This design run began with a nanobody, a single antibody domain of 120 residues that usually grips its target with three loops, CDR1, CDR2 and CDR3. The target was the dynein light chain from the fluke Paragonimus, a small protein belonging to a family best known as parts of the dynein motor. Residues are numbered straight along each chain as shown.

Target, dynein light chain: MQDNSSHELNSETAFIELNEMPVGMQADAVRFTVDAMNKNHDEGIVAAYVKRVFDRTYEPSWHCVVGRNFGSCVGHEGRSFTYFYLRENAVLLFKCG
Starting nanobody: DVQLVESGGGLVQPGGSLRLSCAASGDPYRFIKMGWYRQAPGKQRELVATIPSYGRTNYADSVKGRFTISRDNAKNTVYLQMNSLRPEDTAVYYCNADRLTVDGSEIDYWGQGTLVTVSS

Predicted structure:
Amino acid sequence: MQDNSSHELNSETAFIELNEMPVGMQADAVRFTVDAMNKNHDEGIVAAYVKRVFDRTYEPSWHCVVGRNFGSCVGHEGRSFTYFYLRENAVLLFKCG
Amino acid sequence: DVQLVESGGGLVQPGGSLRLSCAASGDPYRFIKMGWYRQAPGKQRELVATIPSYGRTNYADSVKGRFTISRDNAKNTVYLQMNSLRPEDTAVYYCNADRLTVDGSEIDYWGQGTLVTVSS
Repeated sequence: MQDNSSHELNSETAFIELNEMPVGMQADAVRFTVDAMNKNHDEGIVAAYVKRVFDRTYEPSWHCVVGRNFGSCVGHEGRSFTYFYLRENAVLLFKCG
Repeated sequence: DVQLVESGGGLVQPGGSLRLSCAASGDPYRFIKMGWYRQAPGKQRELVATIPSYGRTNYADSVKGRFTISRDNAKNTVYLQMNSLRPEDTAVYYCNADRLTVDGSEIDYWGQGTLVTVSS
């Protein structure tokens, strides 16, 4: 059963590992991350941008981690968490504050 | 590239109503703030109303209680409902939208404007 599921996963260029966001918000997370990665390779700059734009778009306080290999354990507000892979990075984005 | 397109302007009698719309074309970015400004002949462009993606709207004192700004974040569209229109509301109305750049600065976009004429 690879047809529809694989097509959906690949059409966003992101592999969603765990998502607790509304679909529109999660789509924004991917789009903002793609835009930042297209303009800068530095994971810290990408994370800072995604966090800042989410704070301005969806109300603070958001937190973002971007990197190739990390462990994480976080508390977060309801419907305000996503964890996905994009290109060679894992992206963790959540609201807590 | 992003383009803002206003619509809904026209000629209306005093006391009438108009609804302006402004749609963003191009990139699906979410704007962090959208708003309306106006410029009457011989006057400086002035703020009418702003609406952030979240939080409070702001209105110029001259339009409070008569104008209502709203937005559809999913469509990058902002609206201005103008009620109880007066001759002094006659102006070209401009849509404005702000986006945050990766380097942390803000970029403003402006529409070409739509003319609102309130005359007896």

How did the starting design sit? The model could not say with confidence: it found no dependable placement on the target, so there was no trustworthy list of contacts to begin from. Every structure and every outcome below was computed, inferred from predicted complexes rather than measured. Each design changed the incumbent, the best version so far, and replaced it only if it was predicted to bind better.

The first design carried S53F in CDR2 with V102R and G104D in CDR3. Together they weakened predicted binding. They brought in a large aromatic ring, a positive charge and a negative charge. Neither the old residues nor the new ones had a dependable position against the target, so contacts can't explain the drop. The starting design remained the incumbent.

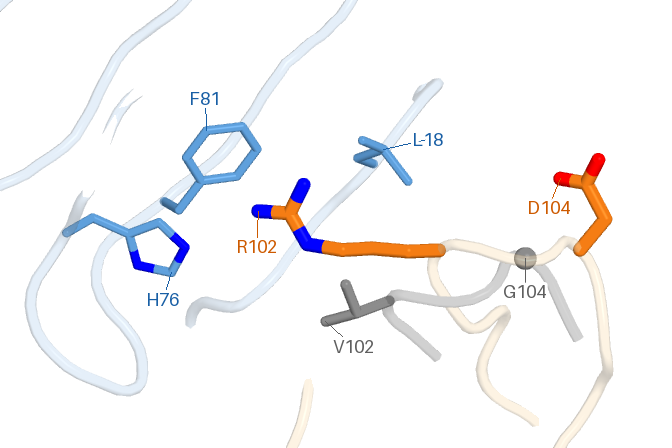
Close-up of V102R and G104D, with the old side chains in gray, the new ones in orange and target residues L18, H76 and F81 in blue. Here and below, any dashes link polar atoms that lie close in one sampled model; only those that persist from model to model count as bonds in the text.

Now, when it came to Y29I in CDR1, Y54F in CDR2 and L100M in CDR3, predicted binding to the target got worse. These were gentle swaps. Y29I gave up an aromatic ring, Y54F removed only a hydroxyl, and L100M traded one greasy chain for another. With no reliable pose before or after, the cause stayed open, and the starting design was kept.

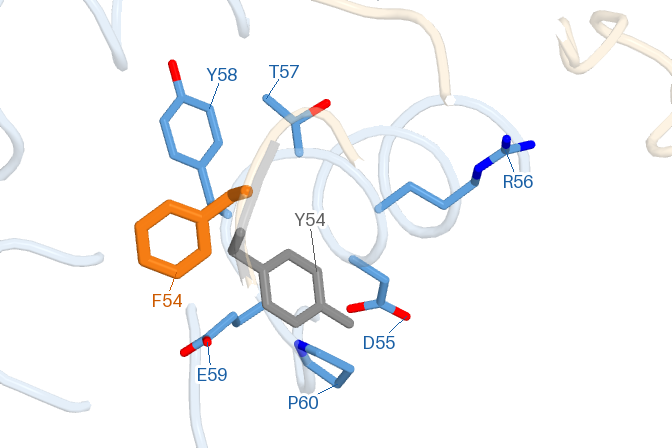
Close-up of Y54F, with target residues D55, R56, T57, Y58, E59 and P60.

Y29R, Y54Q and D103F were expected to weaken binding. Two tyrosines gave way to a positive charge and a polar amide, while an acid in CDR3 became an aromatic. Again the model settled on no clear placement, so none of the three could be singled out. The incumbent was unchanged.

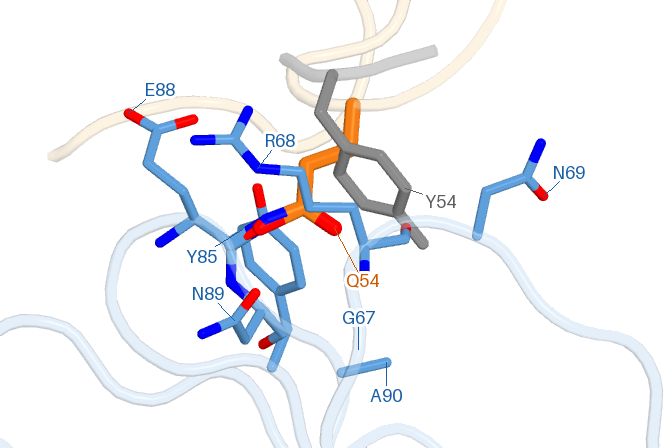
Close-up of Y54Q, with target residues G67, R68, N69, Y85, E88, N89 and A90.

Y29K, L100Q and G104D weakened predicted binding. The set put a positive charge in CDR1, and a polar chain and a negative charge in CDR3, where leucine and glycine had been. The interface was still unresolved, leaving no contacts to reason from, and the starting design stayed in place.

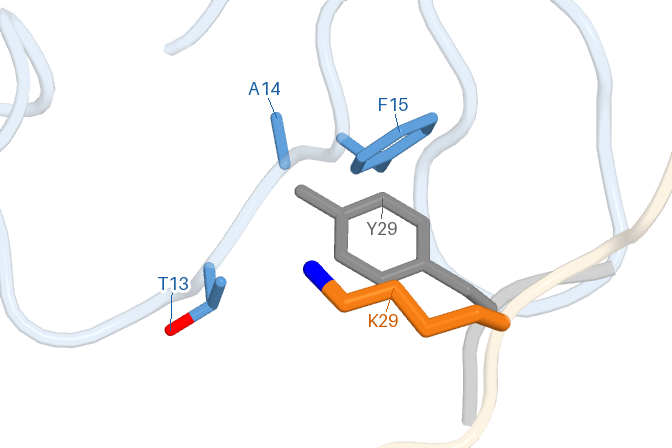
Close-up of Y29K, with target residues T13, A14 and F15.

Now, when it came to P28I and R30S in CDR1 with V102I in CDR3, predicted binding to the target got worse. The set removed a positive charge and made residue 102 slightly larger while keeping it greasy. No confident pose emerged to show what those changes did, and the starting design was still the one to beat.

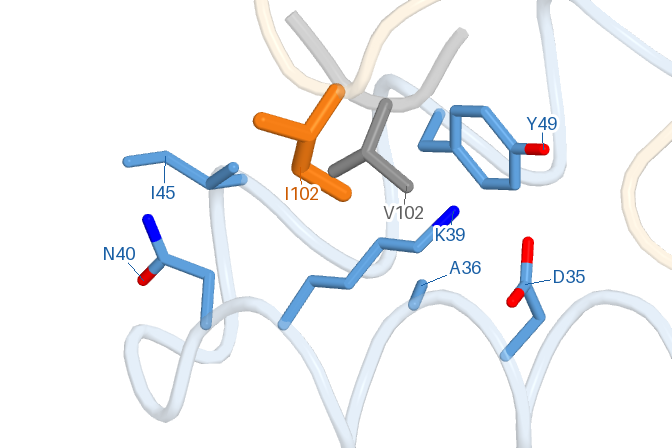
Close-up of V102I, with target residues D35, A36, K39, N40, I45 and Y49.

R30S, L100I and V102I were expected to improve binding, and by a large margin. This design became the new incumbent, and for the first time the nanobody had a confident place on the target. S30 hydrogen-bonded to the target's D35 and packed against F32. I100 lay against Y49, V53 and R56, and its backbone hydrogen-bonded to Y49. I102 nestled among A36, I45 and Y49. The two isoleucines probably suit this largely greasy surface, though the three mutations came together and can't be ranked.

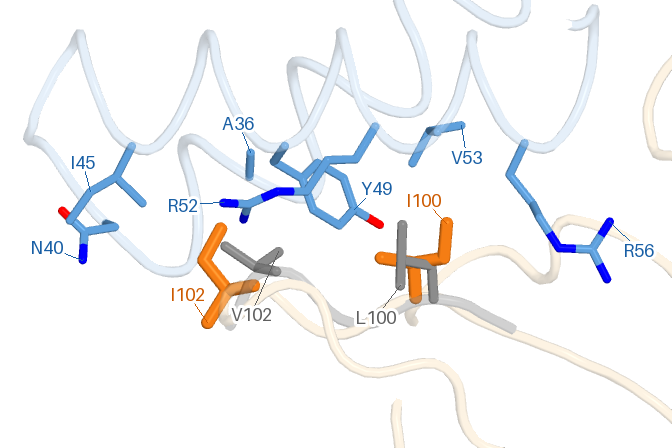
Close-up of V102I and L100I, with target residues A36, N40, I45, Y49, R52, V53 and R56.

I32H in CDR1, S53Y in CDR2 and G104Y in CDR3 had no real effect on predicted binding. The nanobody shifted to a different pose. I32 had packed on the target's F32 and R56, whereas H32 met T57. S53 gave up a hydrogen bond to D28, and Y53 packed on M25 and Y58 instead. Y104 added packing on R52, V53 and R56. Gains and losses may simply have offset each other. The incumbent held.

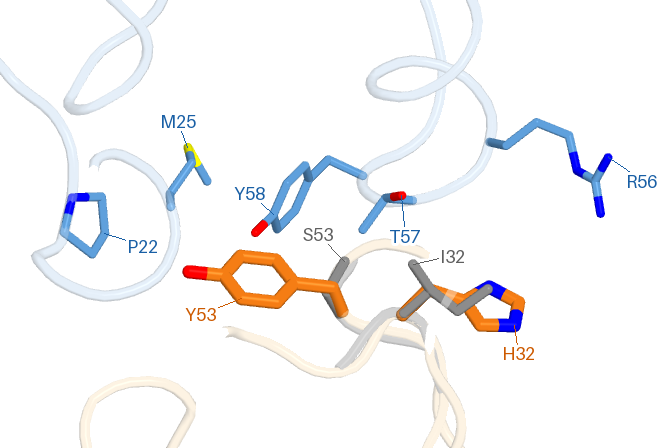
Close-up of S53Y and I32H, with target residues P22, M25, R56, T57 and Y58.

Now, when it came to Y54K in CDR2, predicted binding to the target got much worse. In the incumbent, Y54 packed against P22, G24, M25 and Y58 of the target. With lysine there, the confident pose disappeared. This was a single mutation, so the loss belongs to it: a flexible, charged chain is likely a poor stand-in for an aromatic ring in that pocket of contacts. The incumbent was kept.

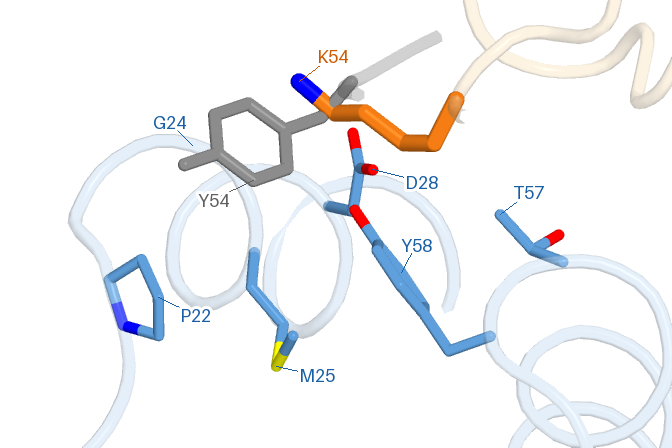
Close-up of Y54K, with target residues P22, G24, M25, D28, T57 and Y58.

Y54N, I100E and G104E were expected to weaken binding severely. Asparagine replaced the tyrosine ring, and glutamate replaced the isoleucine that had packed on Y49, V53 and R56. G104 had only grazed R52. The pose was lost again, plausibly because polar and charged groups took over greasy positions, but the shares can't be separated. The incumbent stood.

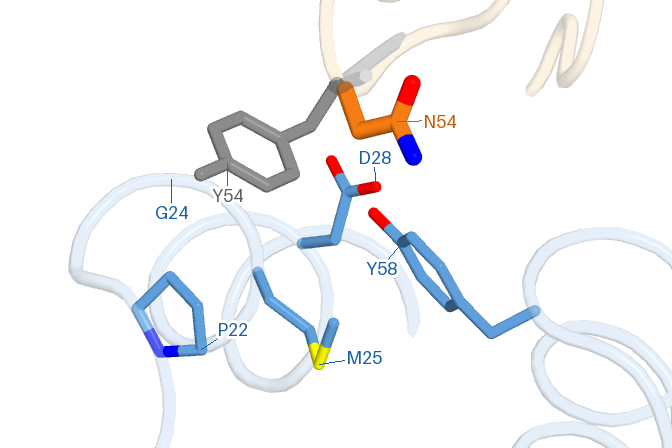
Close-up of Y54N, with target residues P22, G24, M25, D28 and Y58.

E106W in CDR3 weakened predicted binding. E106 had formed a salt bridge with the target's R56. W106 still packed on that arginine, but it had no charge to pair with it. I32 gained packing on V53 and T57, and I100 on R52, yet the design fell short. The lost charge pairing is the likely reason. The incumbent was retained.

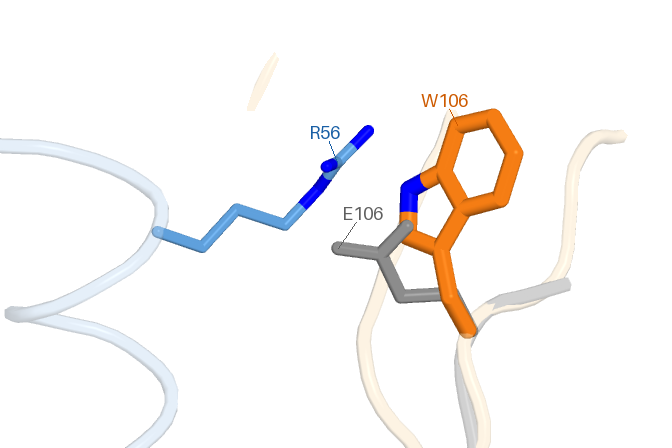
Close-up of E106W, with target residue R56.

Now, when it came to Y29F in CDR1 with P52K and R56I in CDR2, predicted binding to the target got better, and this design became the incumbent. F29 kept Y29's packing on D35 and K39 and added Y49. K52 hydrogen-bonded to the backbone of the target's R56 and packed on T57, where P52 had made no steady contact. The binder's own R56 had also been idle, while I56 packed on Y58. The extra contacts probably helped, but no single mutation can claim the gain.

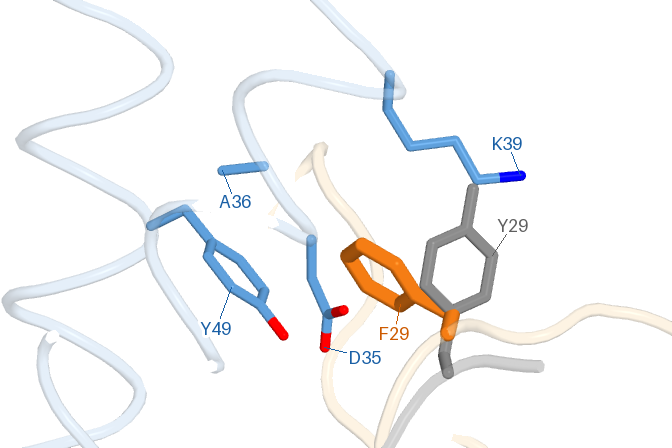
Close-up of Y29F, with target residues D35, A36, K39 and Y49.

F29E and F31L in CDR1, with S53H in CDR2, were expected to weaken binding by a wide margin. E29 dropped the packing on D35, K39 and Y49, keeping only a backbone hydrogen bond to R31. F31 and L31 both made slight contact at most. H53 held on to D28 and R31, but the unchanged S30 lost its contacts with R31, F32 and D35. Trading a greasy ring for a charged chain at 29 may have contributed. The incumbent remained.

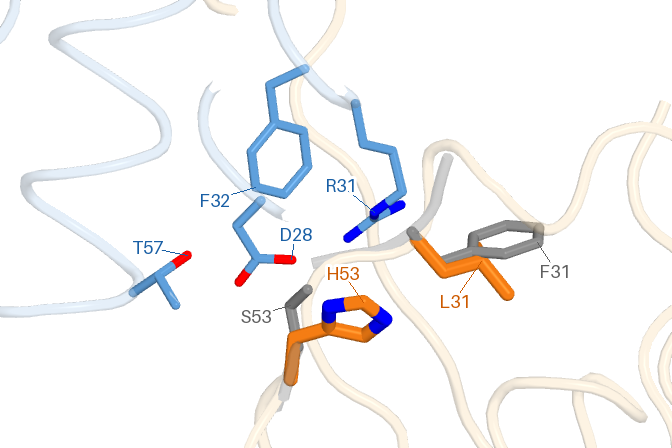
Close-up of S53H and F31L, with target residues D28, R31, F32 and T57.

D27E in CDR1, with I100G and I102V in CDR3, greatly weakened predicted binding. Beforehand, D27 formed a salt bridge with K39, I100 packed on Y49, V53 and R56, and I102 packed on A36, K39, I45 and Y49. Afterwards there was no confident pose. Glycine has no side chain to fill the space isoleucine had occupied, which may be part of the story. The incumbent was not displaced.

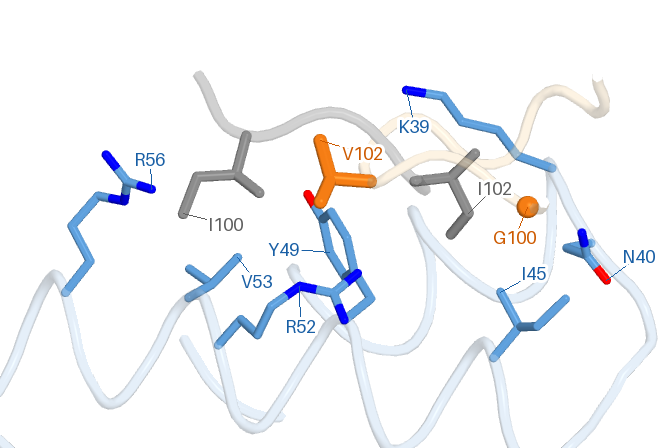
Close-up of I102V and I100G, with target residues K39, N40, I45, Y49, R52, V53 and R56.

Now, when it came to Y54M in CDR2 with I102F and E106K in CDR3, predicted binding to the target got far worse. M54 lost the tyrosine's steady contacts with G24, A27 and D28. F102 kept the old packing and even added N40, but I100 let go of Y49. K106 put a positive charge near the target's R56 in place of a salt bridge, a likely though unproven contributor. The incumbent carried on.

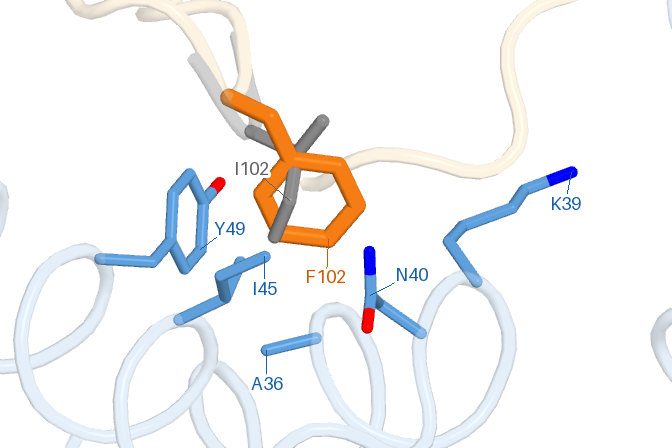
Close-up of I102F, with target residues A36, K39, N40, I45 and Y49.

D27E in CDR1, this time alone, was expected to leave binding about as it was. Glutamate keeps the negative charge on a slightly longer chain, yet the salt bridge to the target's K39 faded to a light touch. Since little else changed, that bridge probably contributed little to the prediction. The incumbent stayed.

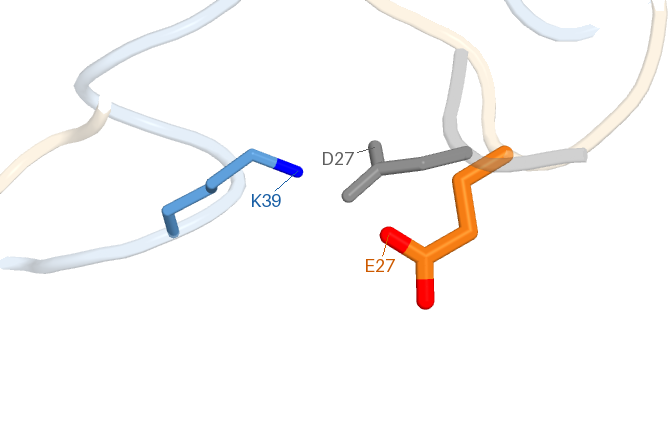
Close-up of D27E, with target residue K39.

S53G in CDR2 improved predicted binding, and the design became the incumbent. On paper this looks odd. S53 had hydrogen-bonded to D28 and R31, while G53 only brushed D28, T57 and Y58, and F29 lost its packing on D35 and Y49. In return, the backbone of Y54 gained a hydrogen bond to Y58. That may have helped, but the contacts don't fully account for the gain.

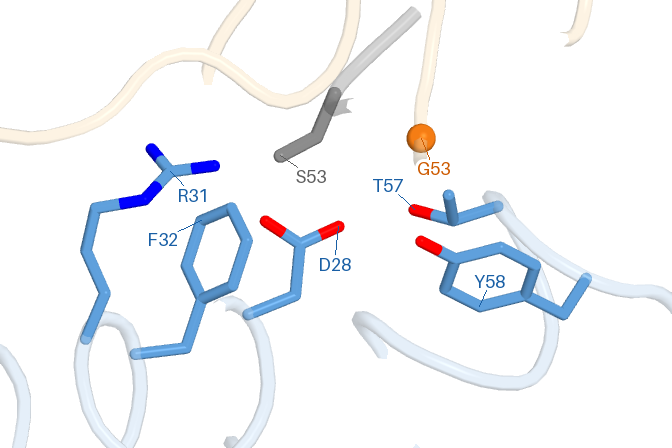
Close-up of S53G, with target residues D28, R31, F32, T57 and Y58.

Now, when it came to G55D in CDR2 with D98V and S105K in CDR3, predicted binding to the target got better, and these mutations were carried forward in a new incumbent. None of the three positions had a steady target contact, before or after. The one visible gain was a backbone hydrogen bond from Y54 to D28, too little to explain the result or to divide the credit.

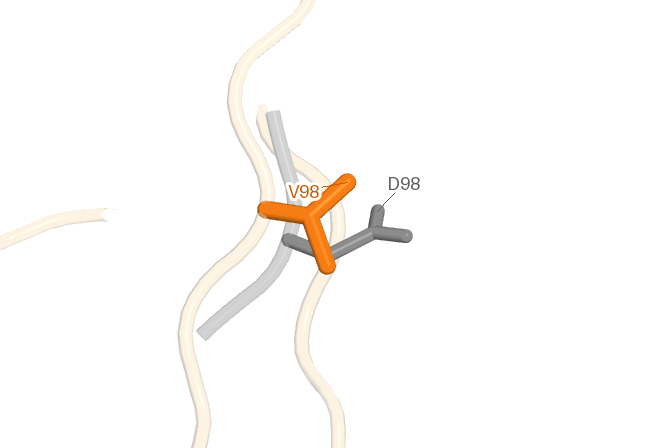
Close-up of D98V, with no target residue near enough to be drawn.

P28K and S30Q in CDR1, with G53S in CDR2, were expected to weaken binding strongly. Q30 kept a hydrogen bond to R31 but lost those S30 had made to D35. S53 gained hydrogen bonds to D28 and Y58, while Y54 lost packing on P22 and M25 along with its backbone bond to D28. The larger glutamine may have fitted less well, but the three changes can't be untangled. The incumbent kept its place.

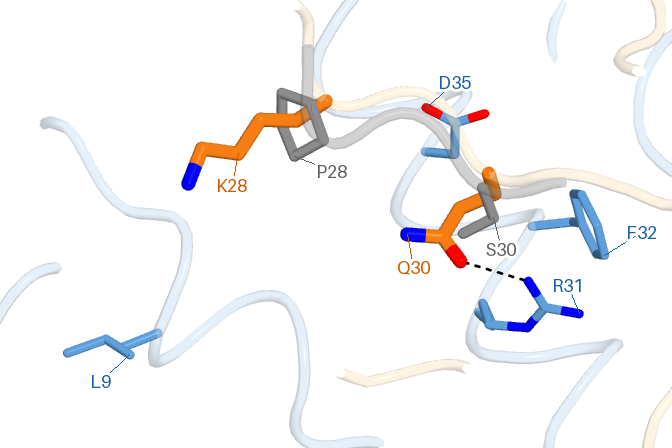
Close-up of S30Q and P28K, with target residues L9, R31, F32 and D35.

The overall best was therefore the design carrying G55D, D98V and S105K on top of the earlier gains. It was predicted to bind far better than the starting nanobody, through a confident interface.

Final nanobody: DVQLVESGGGLVQPGGSLRLSCAASGDPFSFIKMGWYRQAPGKQRELVATIKGYDITNYADSVKGRFTISRDNAKNTVYLQMNSLRPEDTAVYYCNAVRITIDGKEIDYWGQGTLVTVSS

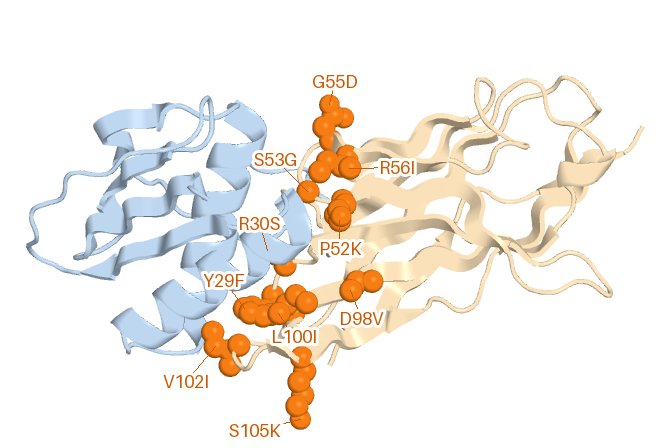
The whole final complex, with the target in pale blue, the binder in pale orange and the side chains that differ from the start as orange spheres.

What does this target seem to want? The predictions favor a greasy CDR3 contact, with isoleucine at 100 against Y49 and V53, and isoleucine at 102 among A36, K39, I45 and Y49. Neither was tested alone, and phenylalanine at 102 packed well in a design that failed, so more bulk is not automatically better. Nearby, an acid at 106 is favored to pair with the target's R56; losing it was costly even when tryptophan kept the packing.

In CDR2, tyrosine at 54 has the clearest support. It covers P22, G24, M25 and Y58, lysine alone undid the pose, and every other replacement appeared in a losing design. Glycine is favored at 53, although serine made more hydrogen bonds. Lysine at 52 and isoleucine at 56 look useful beside T57 and Y58, but they arrived together with F29.

In CDR1, a small polar serine at 30 suits R31, F32 and D35, and a greasy residue at 32 can pack on F32 and V53. An aromatic at 29 looks safer than a charge, with the caveat that its charged versions always came with other mutations. The salt bridge from D27 appears dispensable.

The things to avoid are charged or polar replacements at 54 and 100, and a positive charge at 106 facing R56. It also pays not to judge a design by its contacts alone: the gains from G53, and from the trio at 55, 98 and 105, went beyond what the contacts could explain.